# An antibody Fv against a nucleotidyl transferase domain

The target is a polymerase nucleotidyl transferase domain-containing protein from Lachnospiraceae: MNEIVLNDEIIEKVKKETTEMVKAVMGKDLVKVVLYGSCARGNYTQDSDIDIALITDCDRLEVKKYNSRIAEISMKLAMKYFSIVNFVCLPYAEFNQKKSWYSYFRNIDSEGEVLYG

The starting Fv: VH: QVQLQQSGPRLVRPSQTLSLTCAISGDSVSNDDVNWSWIRQSPSRGLEWLGRTFYDDRFKNDYAVSVKSRITVNPDTSRNQFTLQLNSVTPEDTALYYCARMDTNTPHPGSEFDYWGQGTLVTVSS VL: QSALTQPASVSGSPGQSITISCTGTSSIPENSYSFSWYQQHPDKAPKVLLYEVSERASGVSSRFSGSKSGNTASLTISGLQAEDQADYHCSSLDNSAKGVFGGGTKLTVL

Predicted complex (target, then binder):
């Protein structure tokens, strides 16, 4: 079995499968899915993580009800593609209020690729 | 190791301008992953955030409504510092003034001022 | 008149647990997790204890914990010690993302 390393084809498959799985888990609570970081900028390496923001209609405490299912998605993708997929859940209202000045959110907004929403 | 070192006069007369400097070591005033703030503390009002400067393609500022008409925060990249100017001071501006850094490159935003200057007690009196 | 309300003082004996509350007004976003807590000893700058309601800053004892219910953030200090005697400040961001501090709480250890 050939070793699987991060490339454009894997990123496209992860984008599609992640979007389908997180929509199924979070339903109406999910507002937007955004790929960000080196994969979105196009300057990733074989060792890069795939960074995905889940913009939600939940506050930060309520969204924790999804933690185990999101961890299962990350683990499934890691076993299938040998890639680390990092999720961050961000409240939609907070993201929109802060993205103009808070660098973490600004980077997601300015360089991110919207996968859903 | 980030250190913030403050300087400036400790006595200012009413109607004059209060001017303080915060020199930064271990970081850059143009670091676009942080904000640089001025905060003051008085017995009657406690801690009071005054304003910030931050770099996003250029320097930008946000000021507290209570002082917006009188305040200016000026970054200086060549000296790696930022200054507070507060115009038309009154005795109610007497306070212990701090500069502080806020990390804005985490997924969990908050009013998290992780490094503070040593404080400068400024008295506004005739 | 702060957008964050704290009690002016609280007291406890060594070994007890105490809780300091911080309640936001309408100018604080209703579901905000931008609450932080600072400890300030006399003649020292404030030092961050907790951020994002409950996350401990580096080197902060597990005796310090935080929680939130609605618009009220709480700092709990368990196993109270003499060195915990200090001023405690909560902070948050308002609806315009401007920094806000509570009025501070003086903790006395008796």
């Amino acid at each position: 079995m050939n070793e699987i390393v991060l490339n454009d084809e894997i990123i496209e498959k992860v984008k599609k499968e992640t979007t389908e799985m997180v929509k199924a888990v979070m339903g109406k609570d999910l507002v937007k899915v955004v790929l960000y970081g080196s994969c979105a900028r196009g300057n990733y390496t074989q060792d890069s993580d795939i960074d995905i923001a889940l913009i939600t209609d939940c506050d930060r405490l309520e969204v924790k009800k999804y933690n185990s299912r999101i961890a299962e998605i990350s683990m499934k993708l890691a076993m299938k593609y040998f890639s680390i997929v990092n999720f961050v859940c961000l409240p939609y209202a907070e993201f929109n209020q802060k993205k103009s000045w808070y660098s973490y959110f600004r980077n997601i907004d300015s360089e991110g690729e919207v996968l859903y929403g | 190791q980030v250190q913030l070192q403050q300087s400036g006069p400790r006595l200012v007369r009413p109607s004059q301008t209060l001017s303080l400097t915060c020199a930064i070591s271990g970081d850059s005033v143009s670091n676009d992953d942080v904000n640089w703030s001025w905060i003051r503390q008085s017995p009657s009002r406690g801690l009071e955030w005054l304003g910030r400067t931050f770099y996003d393609d250029r320097f930008k500022n946000d000021y507290a409504v209570s002082v917006k008409s009188r305040i200016t925060v000026n970054p200086d990249t060549s000296r790696n510092q930022f200054t507070l100017q507060l115009n038309s001071v009154t005795p109610e501006d007497t306070a212990l003034y701090y500069c502080a850094r806020m990390d804005t490159n985490t997924p969990h935003p908050g009013s998290e001022f992780d490094y503070w200057g040593q404080g400068t007690l400024v008295t506004v009196s005739s | 008149q702060s957008a964050l309300t704290q009690p002016a003082s609280v007291s406890g004996s060594p070994g007890q647990s105490i809780t300091i509350s911080c309640t936001g007004t309408s100018s604080i976003p209703e579901n905000s997790y931008s609450f932080s807590w600072y400890q300030q000893h006399p003649d020292k700058a404030p030092k961050v204890l907790l951020y994002e309601v409950s996350e401990r800053a580096s080197g902060v004892s597990s005796r310090f914990s935080g929680s939130k219910s609605g618009n009220t953030a709480s700092l709990t200090i368990s196993g109270l010690q003499a060195e915990d005697q200090a001023d405690y400040h909560c902070s948050s961001l308002d609806n315009s993302a401007k920094g806000v501090f509570g009025g501070g709480t003086k903790l006395t250890v008796l």

The site spans the target's S100–Y102 loop, the flanking helices bearing Q97, K98 and S103–N107, and a patch around R60. Binder residues carry H: (heavy) or L: (light) and are numbered sequentially along each chain; target residues have no prefix. Nothing here is assayed: all structures and effects on binding are computed. Each candidate is compared with its parent, the best design so far.

## CDR-L3, CDR-H1 and CDR-H2

What does L:A97T do in CDR-L3?

Result: The calculation favors it, and it becomes the parent. Alanine touches W101; threonine keeps that contact, hydrogen-bonds to W101 and reaches Q97. Its added hydroxyl and methyl probably both help, though CDR-H3 contacts also shift.

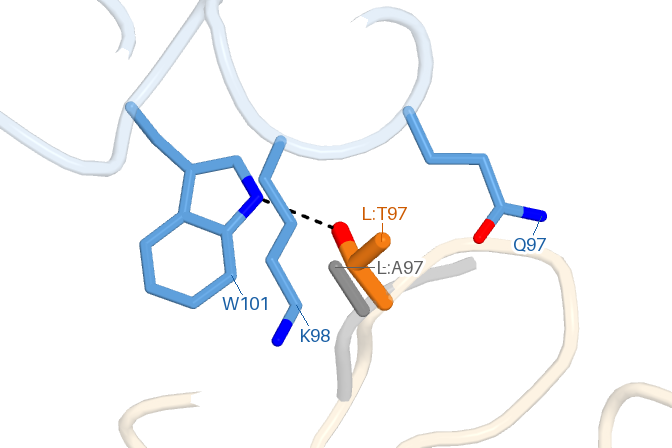
L:A97T beside Q97, K98 and W101, with the old side chain gray, the new one orange and target residues blue. Only one of the repeated predictions is pictured each time, with dashes for its possible hydrogen bonds; only those that persist from model to model count as bonds in the text.

What about H:D32T in CDR-H1 together with H:R52K in CDR-H2?

Result: The pair is predicted to be helpful and is carried forward. H:T32 keeps the backbone hydrogen bond to R106, while H:K52 only grazes W101, where arginine rests against it. These contacts do not explain the gain, and neither change can be credited alone.

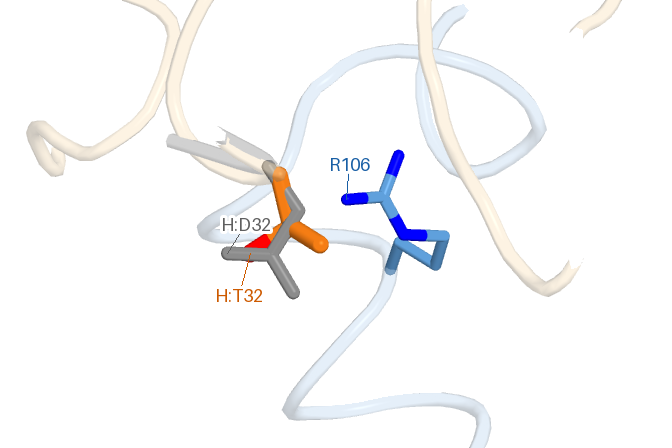
H:D32T beside R106.

## CDR-H3 and CDR-H2

How does H:T104I fare in CDR-H3?

Result: It is strongly disfavored. The parent's threonine lies against W101 and Y102, pairs its backbone with those of S103 and Y104, and hydrogen-bonds through its hydroxyl to the S103 backbone. Isoleucine is larger and lacks that hydroxyl, which may be why the model cannot place this candidate reliably.

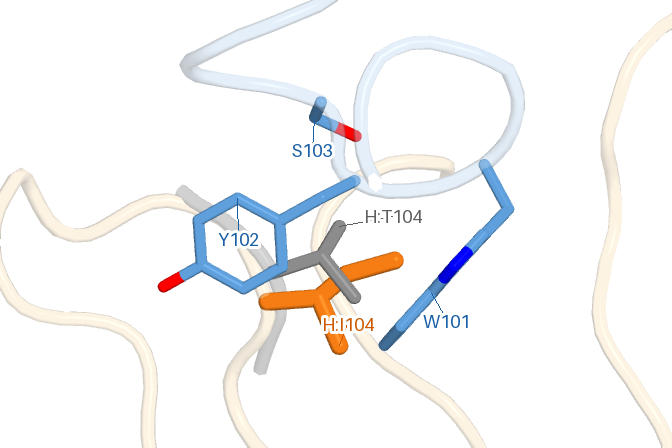
H:T104I with W101, Y102 and S103.

What follows from combining H:D56N in CDR-H2 with H:T106S in CDR-H3?

Result: Binding is less likely, by the model. H:N56 still touches R106 but, being neutral, loses the salt bridge. H:S106 keeps the backbone hydrogen bond to Y102 but loses the side-chain one, and H:P107 loses its bond to R60. Either change could be responsible.

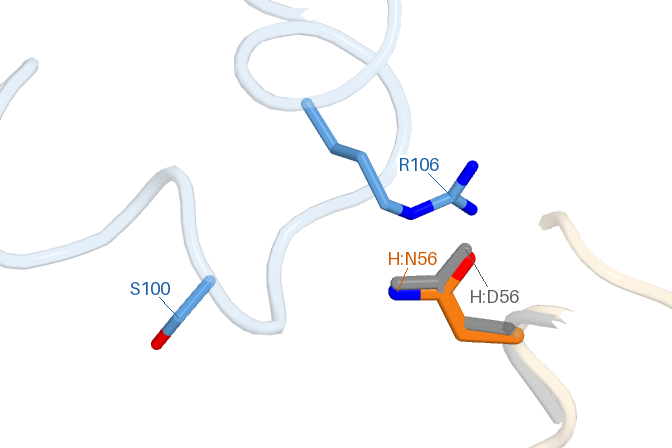
H:D56N with S100 and R106.

How do H:N105I and H:G110M fare together in CDR-H3?

Result: They are predicted to be very harmful. In the parent, H:N105 only brushes S103, Y104 and N107, as H:G110 does K98 and Y102. The candidate has no dependable placement. Asparagine and glycine readily adopt turn geometries, so bulky replacements may distort the loop.

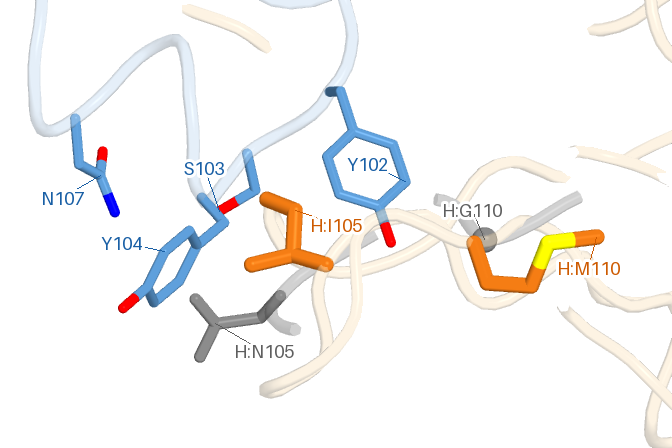
H:N105I and H:G110M laid onto the parent's pose, near Y102, S103, Y104 and N107.

What happens with H:T104L, whose side chain branches farther from the backbone?

Result: The calculation strongly disfavors it. Leucine preserves the backbone pairing and Y102 contact, but loses the side-chain bond to S103 and the contact with W101. H:F54 and H:M102 also let go of W101, suggesting that extra bulk disturbs the fit around this ring.

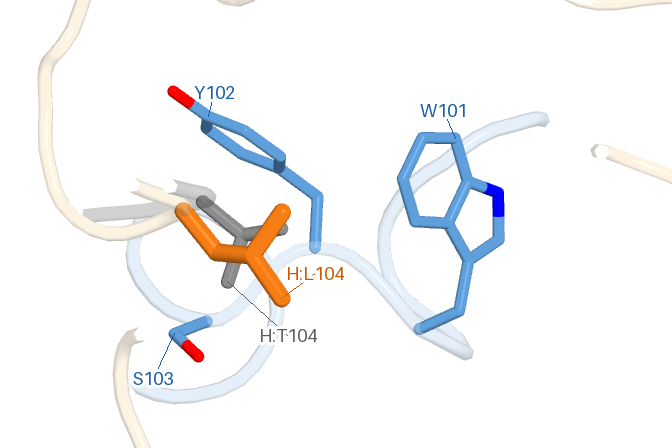
H:T104L with W101, Y102 and S103.

And H:D56N on its own?

Result: This candidate is far less likely to bind, by the model. The R106 salt bridge disappears, as does a backbone hydrogen bond from L:N95 to Q97. Since asparagine nearly matches aspartate in shape, charge is probably what matters. The contacts do not explain why the penalty is milder when H:T106S accompanies it.

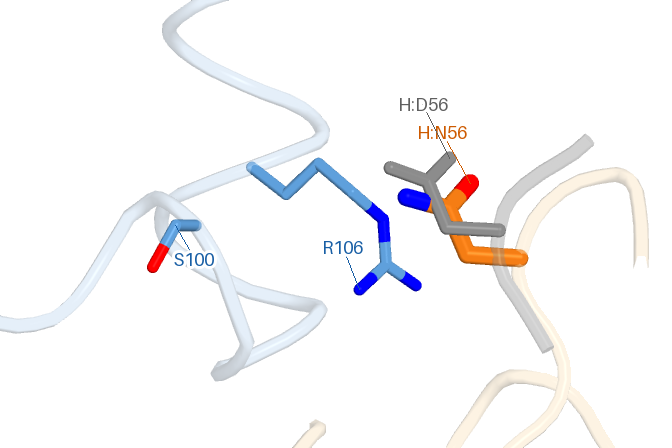
H:D56N beside S100 and R106.

What does H:P107D do in the middle of CDR-H3?

Result: It is predicted to be very harmful. Proline sits against Y104, and its backbone hydrogen-bonds to R60. With aspartate, no trustworthy arrangement emerges. A negative charge near R60 apparently cannot replace a rigid, nonpolar ring.

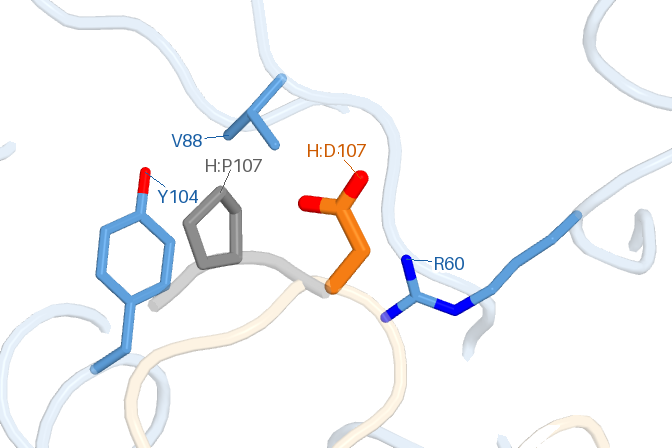
H:P107D laid onto the parent's pose, with R60, V88 and Y104.

## Around W101

How does H:N35V fare in CDR-H1?

Result: Favored by the calculation, it joins the parent. Asparagine hardly reaches W101, whereas valine settles against it, and H:K52 now does too. A compact hydrophobic side chain plausibly suits the indole ring better than an amide does.

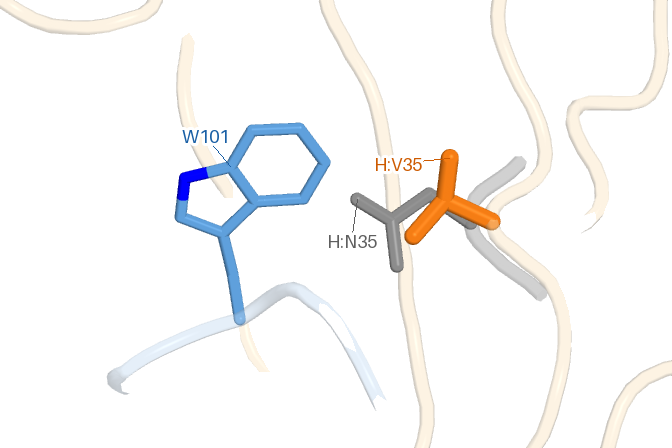
H:N35V beside W101.

Back in CDR-L3, what is the effect of L:T97S?

Result: The change is predicted to be harmful. Serine retains the contact and hydrogen bond with W101, but trades close packing against Q97 for a bond to its backbone. Threonine's methyl seems useful, although contacts also rearrange at H:H108 and H:P109.

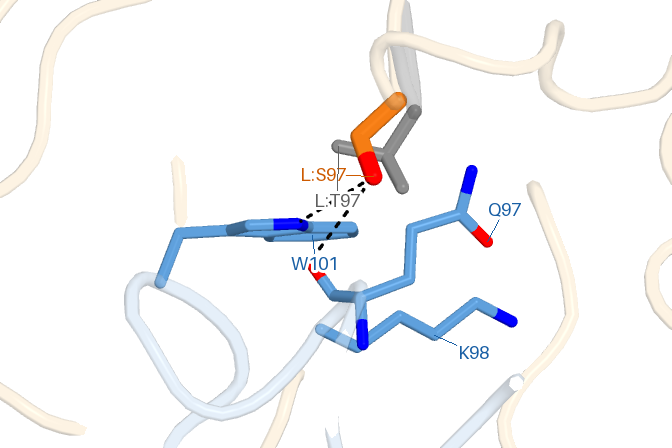
L:T97S with Q97, K98 and W101.

What about L:T97H at the same position?

Result: The model makes binding far less likely. Histidine touches Q97 and bonds to its backbone, but gives up the packing and hydrogen bond with W101. H:K52 also loses W101. The imidazole ring may be too large to sit where threonine does.

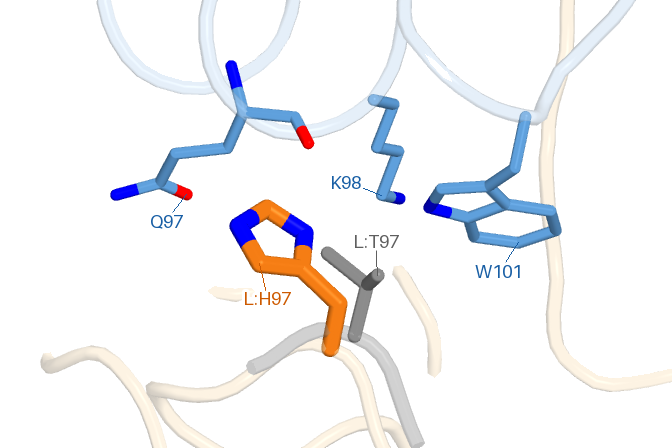
L:T97H with Q97, K98 and W101.

## Along CDR-H3

How does a flexible side chain fare, with H:T104M?

Result: It is strongly disfavored by the calculation. No reliable complex is predicted, so the new contacts are unknown. Threonine nestles among W101, Y102 and S103; methionine, like isoleucine and leucine, adds bulk and removes the hydroxyl, and either could be the cause.

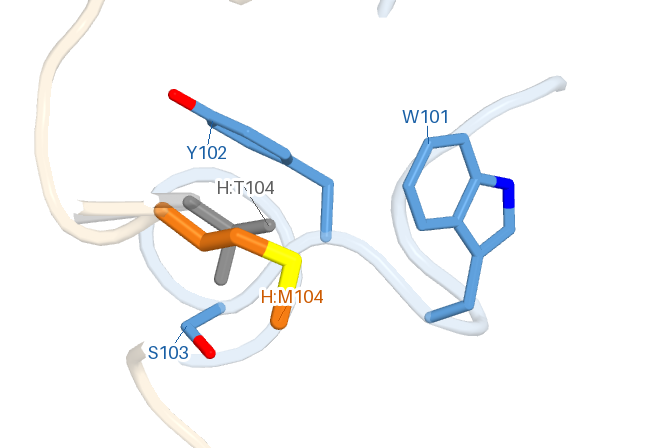
H:T104M with W101, Y102 and S103.

What does H:P109E do farther along the loop?

Result: It is predicted to be harmless but no real help, so the parent stays. Glutamate keeps proline's contact with R60 and adds a salt bridge, yet lies against the like-charged E94. Hydrogen bonds to K98 from this position's backbone and from L:S34 vanish. The gains and losses may cancel.

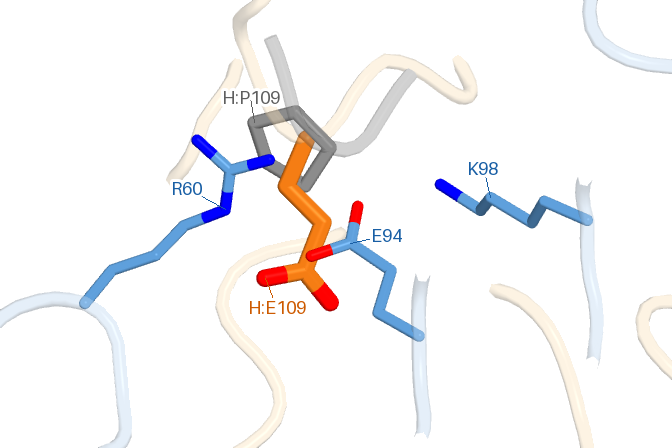
H:P109E among R60, E94 and K98.

And H:T106S by itself?

Result: The calculation disfavors it. Although serine has a hydroxyl, only its backbone bond to Y102 survives. Nearby backbone bonds, H:H108 to Y102 and H:P109 to K98, also go, despite some added packing. Threonine's methyl may hold the hydroxyl in position.

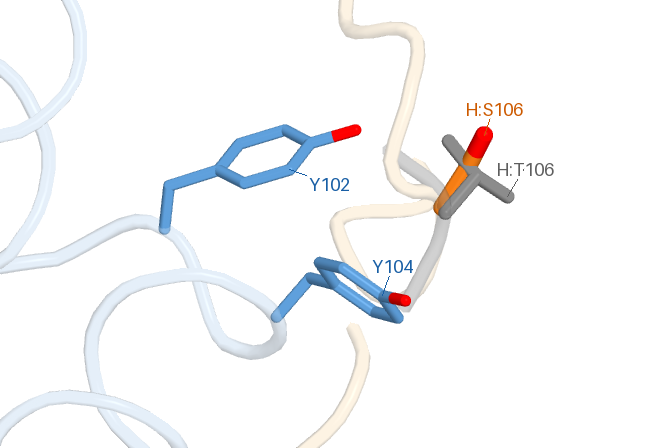
H:T106S with Y102 and Y104.

What happens when H:T104L comes with H:P109Y?

Result: The pair is predicted to be very harmful. The parent's residues engage W101–Y104 and R60 and K98, respectively, but the candidate cannot be placed with confidence. Leucine alone is strongly disfavored in an earlier parent, so tyrosine evidently offers no rescue; its own effect is unknown.

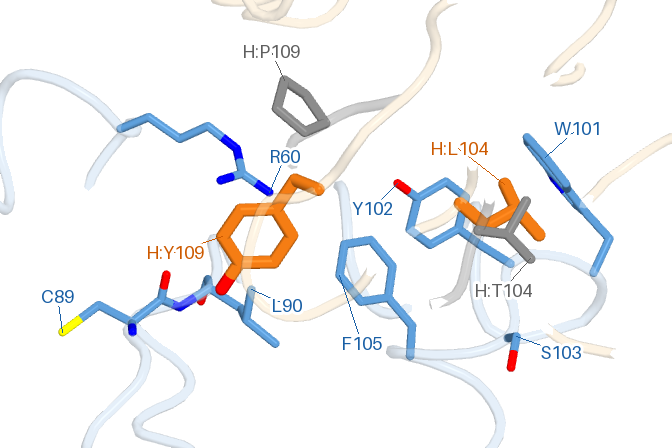
H:T104L and H:P109Y laid onto the parent's pose, near R60, W101, Y102, S103 and F105.

## CDR-L3

How does L:L93F fare alongside L:T97S?

Result: Binding is less likely, by the model. Phenylalanine contacts W101 as leucine does, and serine again exchanges Q97 packing for a bond to its backbone. New backbone bonds appear elsewhere, but H:P107 loses R60 and V88. Since L:T97S alone is also disfavored, phenylalanine cannot be singled out.

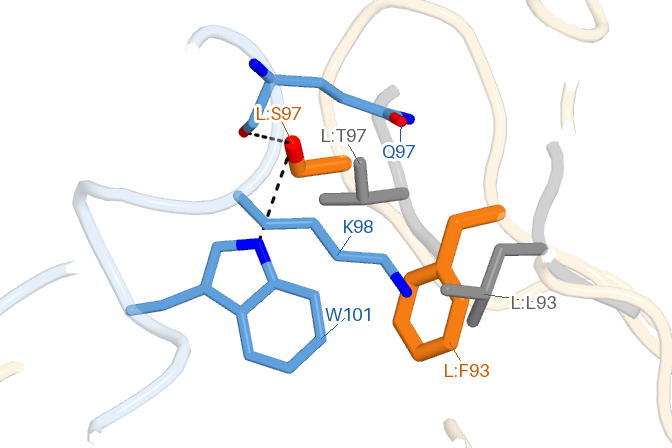
L:L93F and L:T97S with Q97, K98 and W101.

## The whole interface

The best design carries L:A97T, H:D32T, H:R52K and H:N35V. The calculation strongly favors it over the start and models its interface with confidence.

Its sequence: VH: QVQLQQSGPRLVRPSQTLSLTCAISGDSVSNTDVVWSWIRQSPSRGLEWLGKTFYDDRFKNDYAVSVKSRITVNPDTSRNQFTLQLNSVTPEDTALYYCARMDTNTPHPGSEFDYWGQGTLVTVSS VL: QSALTQPASVSGSPGQSITISCTGTSSIPENSYSFSWYQQHPDKAPKVLLYEVSERASGVSSRFSGSKSGNTASLTISGLQAEDQADYHCSSLDNSTKGVFGGGTKLTVL

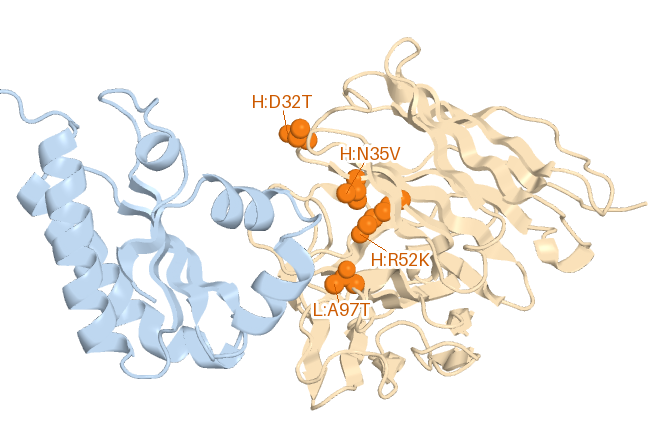
The final complex, with the target pale blue, the binder pale orange and side chains that differ from the start as orange spheres.

What, then, does this target want? The predictions favor surrounding W101 with nonpolar surfaces, here from H:V35, H:F54, H:M102, L:L93 and probably the stem of H:K52. At L:97 they prefer threonine, which touches Q97 while hydrogen-bonding to W101, over alanine, serine or histidine.

In CDR-H3, they favor small, branched hydroxyl side chains at H:T104 and H:T106, bonding along Y102–Y104, and the ring of H:P107 against Y104. Acidic residues meet the target's arginines: H:D56 pairs with R106, and L:E52, never varied here, with R60. H:109 tolerates glutamate.

The predictions argue against larger hydrophobic residues at H:104, serine at H:106, aspartate at H:107, neutralizing H:D56, and placing bulky hydrophobic residues at H:105 and H:110 together, however lightly those positions touch the target.